# Shaping a minibinder for a PTS EIIB domain

The surface we want to cover belongs to a PTS EIIB type-2 domain-containing protein. A glycine-rich loop leads into a helix that is hydrophobic at first and charged farther along, with a tyrosine and a methionine on a neighbouring loop. Across it lies our 92-residue helical minibinder. Every complex here is a computed model, and every outcome is predicted rather than measured.

Target sequence: MKILAVCGFGVGSSMVLKMSIDKVVKELGVKATVENTDLSTAKATQADVYFTSNELLPELKASVTSPVYPIKKYMDTEEVKQQLETFLAEKGV

Starting binder: SNLNRGSGNLSRRELIEDILDILAYLHEKYGDPDKPEENMRQFARRLRRMSRRQLLRVARELVDFYDEADGPEEAPEETRDAARDLRAVLAQ

Folding the sequences together gives this model.
Amino acid sequence: MKILAVCGFGVGSSMVLKMSIDKVVKELGVKATVENTDLSTAKATQADVYFTSNELLPELKASVTSPVYPIKKYMDTEEVKQQLETFLAEKGV
Amino acid sequence: SNLNRGSGNLSRRELIEDILDILAYLHEKYGDPDKPEENMRQFARRLRRMSRRQLLRVARELVDFYDEADGPEEAPEETRDAARDLRAVLAQ
Repeated sequence: MKILAVCGFGVGSSMVLKMSIDKVVKELGVKATVENTDLSTAKATQADVYFTSNELLPELKASVTSPVYPIKKYMDTEEVKQQLETFLAEKGV
Repeated sequence: SNLNRGSGNLSRRELIEDILDILAYLHEKYGDPDKPEENMRQFARRLRRMSRRQLLRVARELVDFYDEADGPEEAPEETRDAARDLRAVLAQ
């Protein structure tokens, strides 16, 4: 499974979001590759799921076919976990 | 280190080093403990491609995350020094 952490503003923010997703993936025992990238690259990159800010959500959703979820607080591993669990439930896993 | 007004002018290399110190600390607290070297290497490659303006923007974001982290006063001396240096540059 491939997960993209996407921030158009603040490459530093995407680095922090990647850290949080990596930790949640480990905690849930999910086998996934987690990468952080900018919006332009994300639009051209196939992934199973995208995590981004509320600000970028509409533009990214319009450009990709896989699910896109917002994260408000990038260091909040409980929020990240909740969103990843929602994705896994919708996939039927 | 020398704490005068001139000391708030970090070179591009010094900005990157301080940013990486903050990232390493945040990774220690919030990241997957099995991936620190790979993530730091990837982050370093991205930072080295950035302009000074971009690096200052990253620095502002990371200092904000550092301030929100549980127990920033318990961070290693080099992390606290990096945050202090970045704040001084950002205040100009």

All mutations are in the binder. We compare each variant with the reference, the best design so far.

## p.Asp32Tyr, p.Glu61Asn and p.Glu68Met

Together, these three mutations are expected to hurt badly. In the reference, binder Asp32 forms a salt bridge with target Lys26, binder Glu61 hydrogen-bonds to the backbone of target Gly10, Gly12 and Ser13, and binder Glu68 grazes target Met75. The variant cannot be placed reliably, perhaps because two polar anchors change at once.

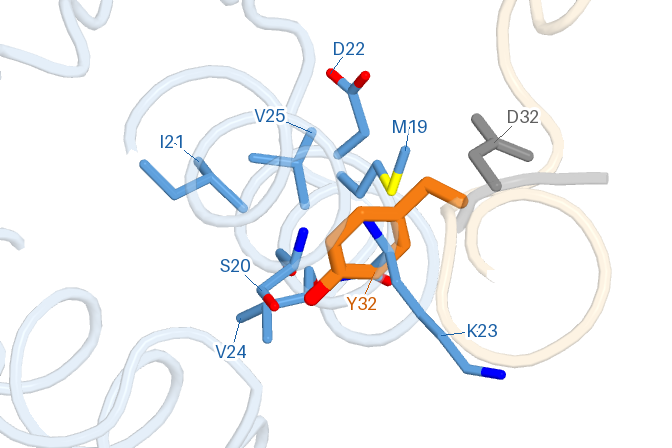
p.Asp32Tyr overlaid on the reference pose, with the old side chain gray, the new one orange and target residues, including Asp22 and Lys23, blue. These views use one predicted model apiece and draw its polar contacts as dashes; only those that persist from model to model count as bonds in the text.

## p.Leu23Val and p.Val58Ile

With valine at 23 and isoleucine at 58, predicted binding is much weaker. Binder Leu23 normally rests on target Met15 and Met19, while binder Val58 hardly reaches the target. No dependable pose emerges, though we can suspect that valine is too short for those methionines.

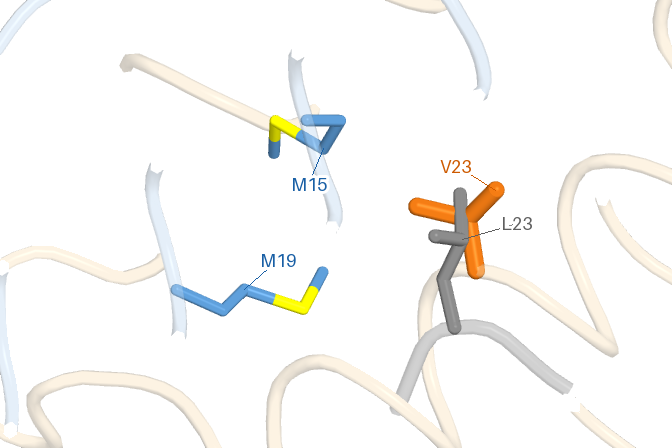
p.Leu23Val beside target Met15 and Met19.

## p.Asn39Trp and p.Phe65Met

This pair is predicted to be deleterious. Binder residue 39 trades hydrogen bonds to target Lys18 and Asp22 for packing against target Met19 and Asp22, plausibly a poor exchange beside charged groups. Binder Met65 keeps the phenylalanine's partners, target Ser13, Val16, Tyr74 and Met75, but binder Leu23 and Leu26 both lose target Met19.

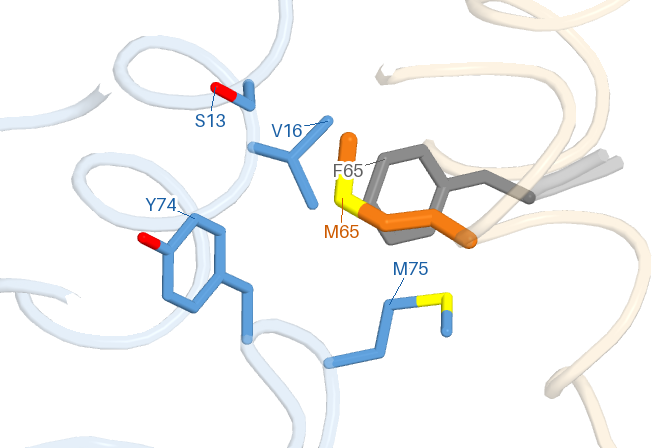
p.Phe65Met among target Ser13, Val16, Tyr74 and Met75.

## p.Asp32Trp and p.Phe65His

Put tryptophan at 32 and histidine at 65, and the modelled interface deteriorates. The tryptophan lies against target Met19 and Asp22, but the salt bridge to target Lys26 is gone. The histidine gains a hydrogen bond to target Ser13 and loses target Met75. Binder Lys35 and Asn39 also give up their polar links to target Asp22, so a disrupted charged network may be the cost.

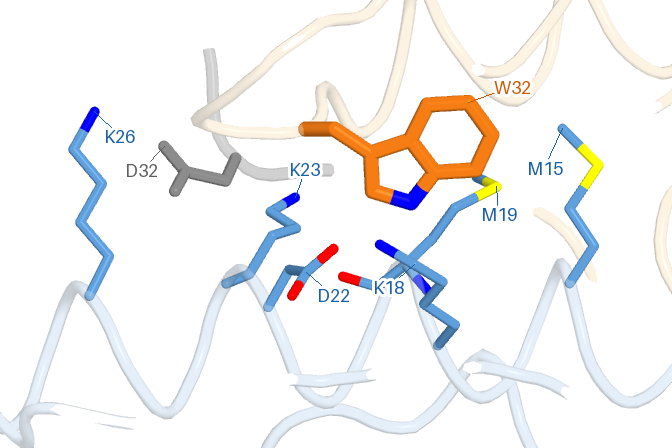
p.Asp32Trp near target Met19, Asp22 and Lys26.

## p.Leu26Phe and p.Asp34Leu

The predicted effect of these two is strongly negative. In the reference, binder Leu26 touches target Met19, and binder Asp34 makes a second salt bridge to target Lys26. Leucine cannot supply that charge, and the ring may crowd its neighbours, but we have no trustworthy pose to check.

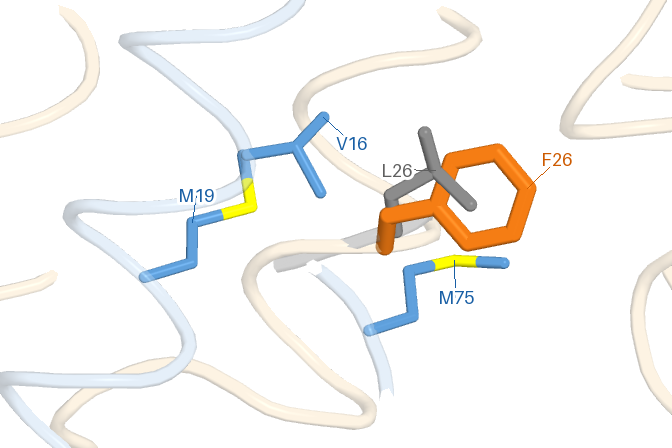
p.Leu26Phe overlaid on the reference pose, near target Val16, Met19 and Met75.

## p.Glu61Leu and p.Ala69Thr

Leucine at 61 with threonine at 69 is expected to hurt severely. Binder Ala69 only brushes target Met75, whereas binder Glu61 holds the backbone of the target's glycine-rich loop. A leucine side chain cannot make those hydrogen bonds, which may explain why the variant finds no convincing position.

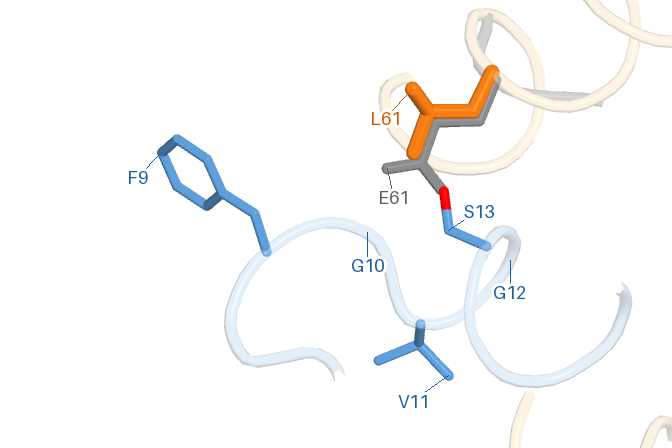
p.Glu61Leu overlaid on the reference pose, beside target Phe9 through Ser13.

## p.Gly31Ile and p.Val58Lys

These mutations leave predicted binding far weaker. Binder Gly31 skims target Met19 and Lys23, and binder Val58 skims target Val11 and Gly12. Such light contacts explain little, and the new pose is uncertain. Isoleucine might strain the binder's loop, or lysine might bring charge into a nonpolar spot.

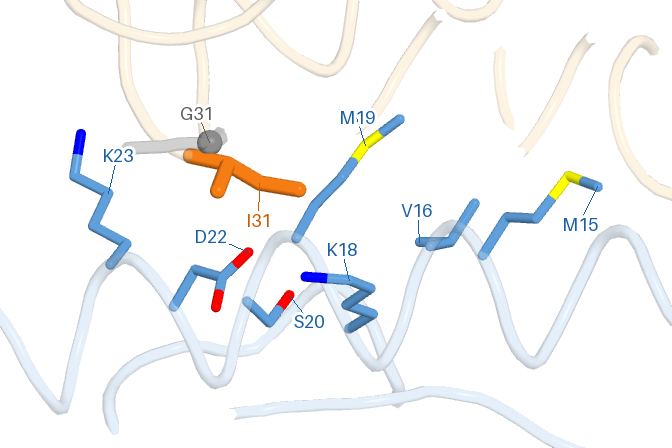
p.Gly31Ile overlaid on the reference pose, near target Met19 and Lys23.

## p.Leu26Phe, p.Leu62Phe and p.Phe65Val

With this trio, the modelled interface deteriorates sharply. Binder Leu62 sits against target Gly12, where a ring may not fit, and valine probably cannot span the four target residues that binder Phe65 covers. Phenylalanine also again replaces binder Leu26 beside target Met19. Without a reliable pose, these remain guesses.

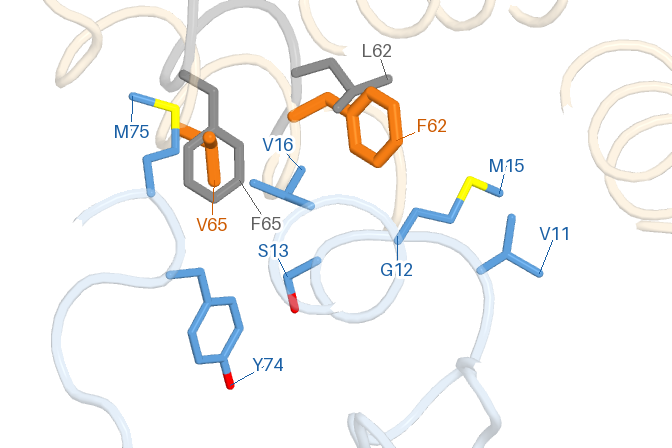
p.Phe65Val and p.Leu62Phe with target Gly12, Val16, Tyr74 and Met75.

## p.Leu23Phe and p.Arg46Gln

Phenylalanine at 23 with glutamine at 46 is expected to help greatly. The ring contacts target Met15 and Val16, where leucine reached Met15 and Met19. Binder residue 46 leaves target Met15 and Asn36, giving up a backbone hydrogen bond, and settles against target Val11. Binder Gln42 picks up target Met15, and binder Leu26 shifts to target Met75. The hydrophobic patch may be better filled, though we cannot credit either mutation alone. This variant replaces the starting design as the reference.

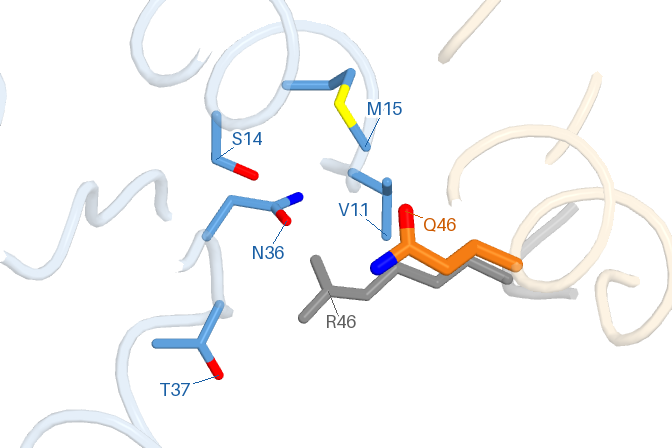
p.Arg46Gln with target Val11, Met15 and Asn36.

## p.Gln46Ile and p.Glu61Asp

These substitutions are predicted to be highly deleterious. In the reference, binder Gln46 touches target Val11, and binder Glu61 hydrogen-bonds to target Gly12 and Ser13. Aspartate keeps the charge but is one carbon shorter, so reach may matter. The pose is unresolved, however, and isoleucine could share the blame.

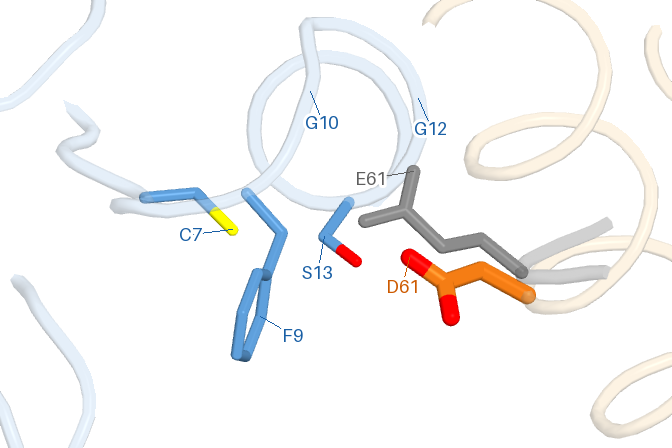
p.Glu61Asp overlaid on the reference pose, near target Gly10, Gly12 and Ser13.

## p.Asp32Ser and p.Glu68Asp

Serine at 32 and aspartate at 68 have a large negative predicted effect. Serine cannot reproduce the salt bridge to target Lys26, and shortening binder Glu68 may cost its contact with target Met75. Both are inferences, since the variant has no credible placement.

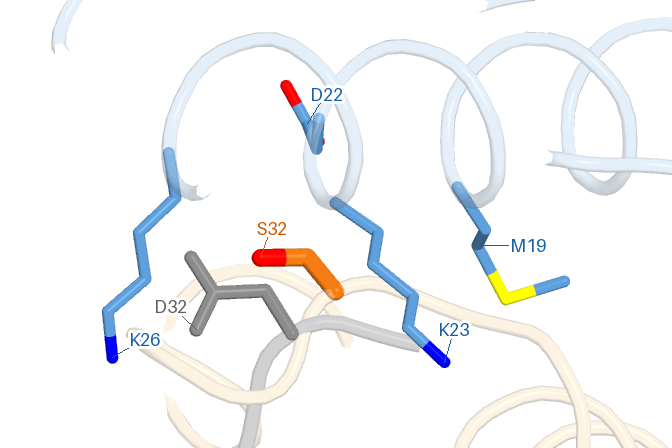
p.Asp32Ser near target Asp22, Lys23 and Lys26.

## p.Met50Arg and p.Phe65Trp

With arginine at 50 and tryptophan at 65, predicted binding is stronger. Arginine keeps methionine's contact with target Val11 and adds target Phe9, which binder Gln54 and Val58 now reach too. Its long chain and flat, charged tip generally suit aromatic rings. Tryptophan loses target Val16 but gains target Lys73 and a hydrogen bond to target Ser13. We carry both mutations forward.

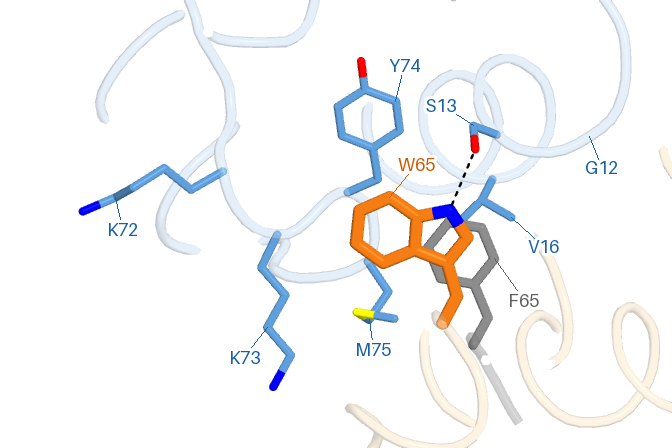
p.Phe65Trp among target Ser13, Lys73, Tyr74 and Met75.

## p.Arg50Leu, p.Leu62Met and p.Trp65Phe

This combination is predicted to be neutral. Binder Leu50 still covers target Phe9 and Val11, suggesting that this packing needs no charge. Binder Met62 loses target Gly12 and only grazes target Val16, while binder Phe65 exchanges the hydrogen bond to target Ser13 for contact with that valine. Gains and losses may cancel, and the reference stands.

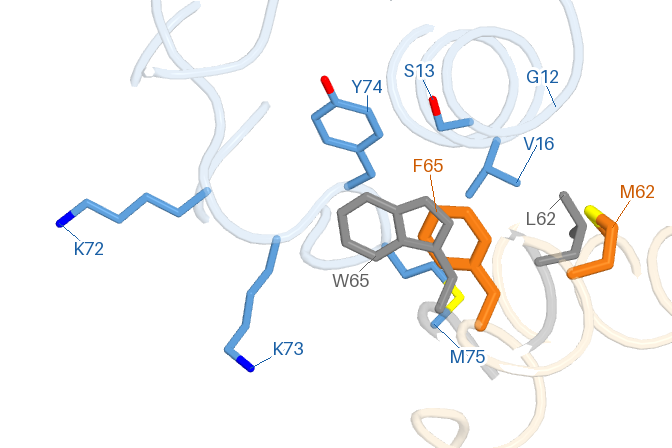
p.Trp65Phe and p.Leu62Met with target Gly12, Ser13, Val16 and Tyr74.

## p.Arg50Met and p.Trp65His

Methionine at 50 with histidine at 65 is expected to hurt. The methionine keeps target Val11 but lets go of target Phe9. Histidine preserves the hydrogen bond to target Ser13 and touches target Val16, yet no longer packs against target Ser13 or Lys73. That bond alone seems insufficient, and we keep the reference.

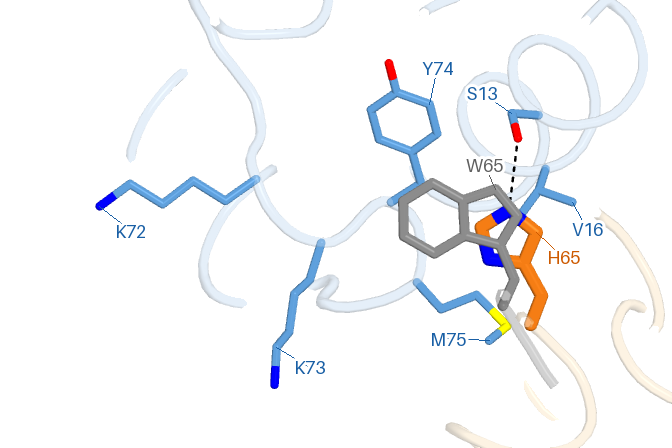
p.Trp65His among target Ser13, Val16, Lys73 and Tyr74.

## p.Tyr25Phe, p.Pro36Met and p.Trp65Phe

With these three mutations, the modelled interface improves. Binder Phe65 regains target Val16 while losing the hydrogen bond to target Ser13, and binder Leu26 returns to target Met75. But we saw those same shifts in the neutral variant, and binder positions 25 and 36 make no lasting target contact before or after. The contacts therefore leave the gain unexplained, though an effect on the binder's own fold is possible. This becomes the reference.

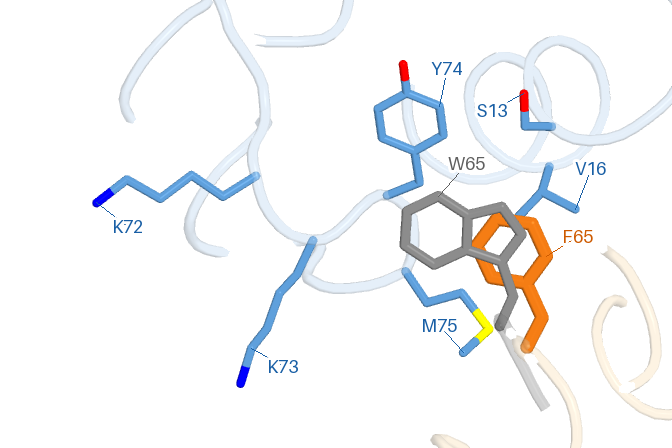
p.Trp65Phe among target Ser13, Val16, Tyr74 and Met75.

## p.Arg57Thr, p.Val58Phe and p.Glu68Gln

The predicted effect of this set is negative. Binder Arg57 and Val58 both lean on target Phe9 in the reference. Threonine makes no steady contact, and phenylalanine lies against target Gly10 and Val11, while binder Gln68 retains only a faint contact with target Met75. Uncovering target Phe9 is a plausible cost, and the reference stays.

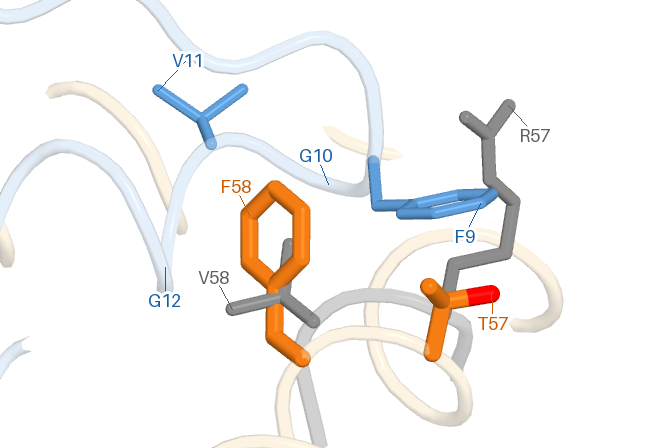
p.Val58Phe and p.Arg57Thr beside target Phe9 through Gly12.

## What this target wants

Our best design carries p.Leu23Phe, p.Tyr25Phe, p.Pro36Met, p.Arg46Gln and p.Met50Arg, and its predicted binding is far stronger than at the start.

Final binder: SNLNRGSGNLSRRELIEDILDIFAFLHEKYGDPDKMEENMRQFARQLRRRSRRQLLRVARELVDFYDEADGPEEAPEETRDAARDLRAVLAQ

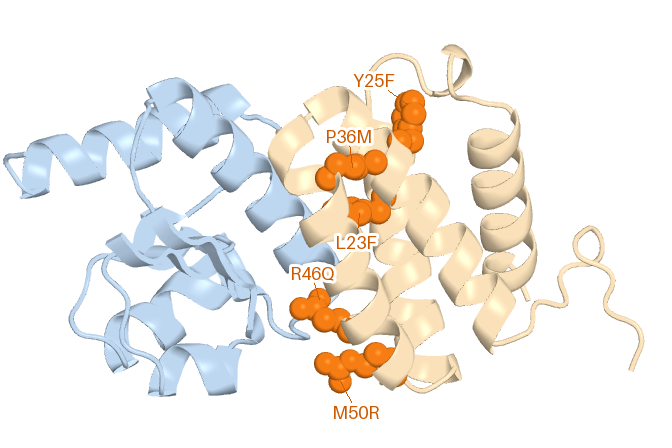
The final complex, with the target pale blue, the binder pale orange and side chains that differ from the start as orange spheres.

The predictions favor a hydrophobic centre: binder Phe23 over target Met15, Val16 and Met19, and phenylalanine or tryptophan at binder position 65 against target Tyr74 and Met75. They also favor covering target Phe9 and Val11, a job shared by binder Gln46, Arg50, Arg57 and Val58.

Around that centre, they favor polar anchors: binder Glu61 at the backbone of target Ser13, binder Asp32 and Asp34 paired with target Lys26, and binder Asn39 bonded to target Lys18 and Asp22.

Since the mutations come in groups, advice on any single position is tentative. Still, the predictions argue against replacing those anchors, shrinking binder residue 23, enlarging residue 58, or putting valine, methionine or histidine at 65.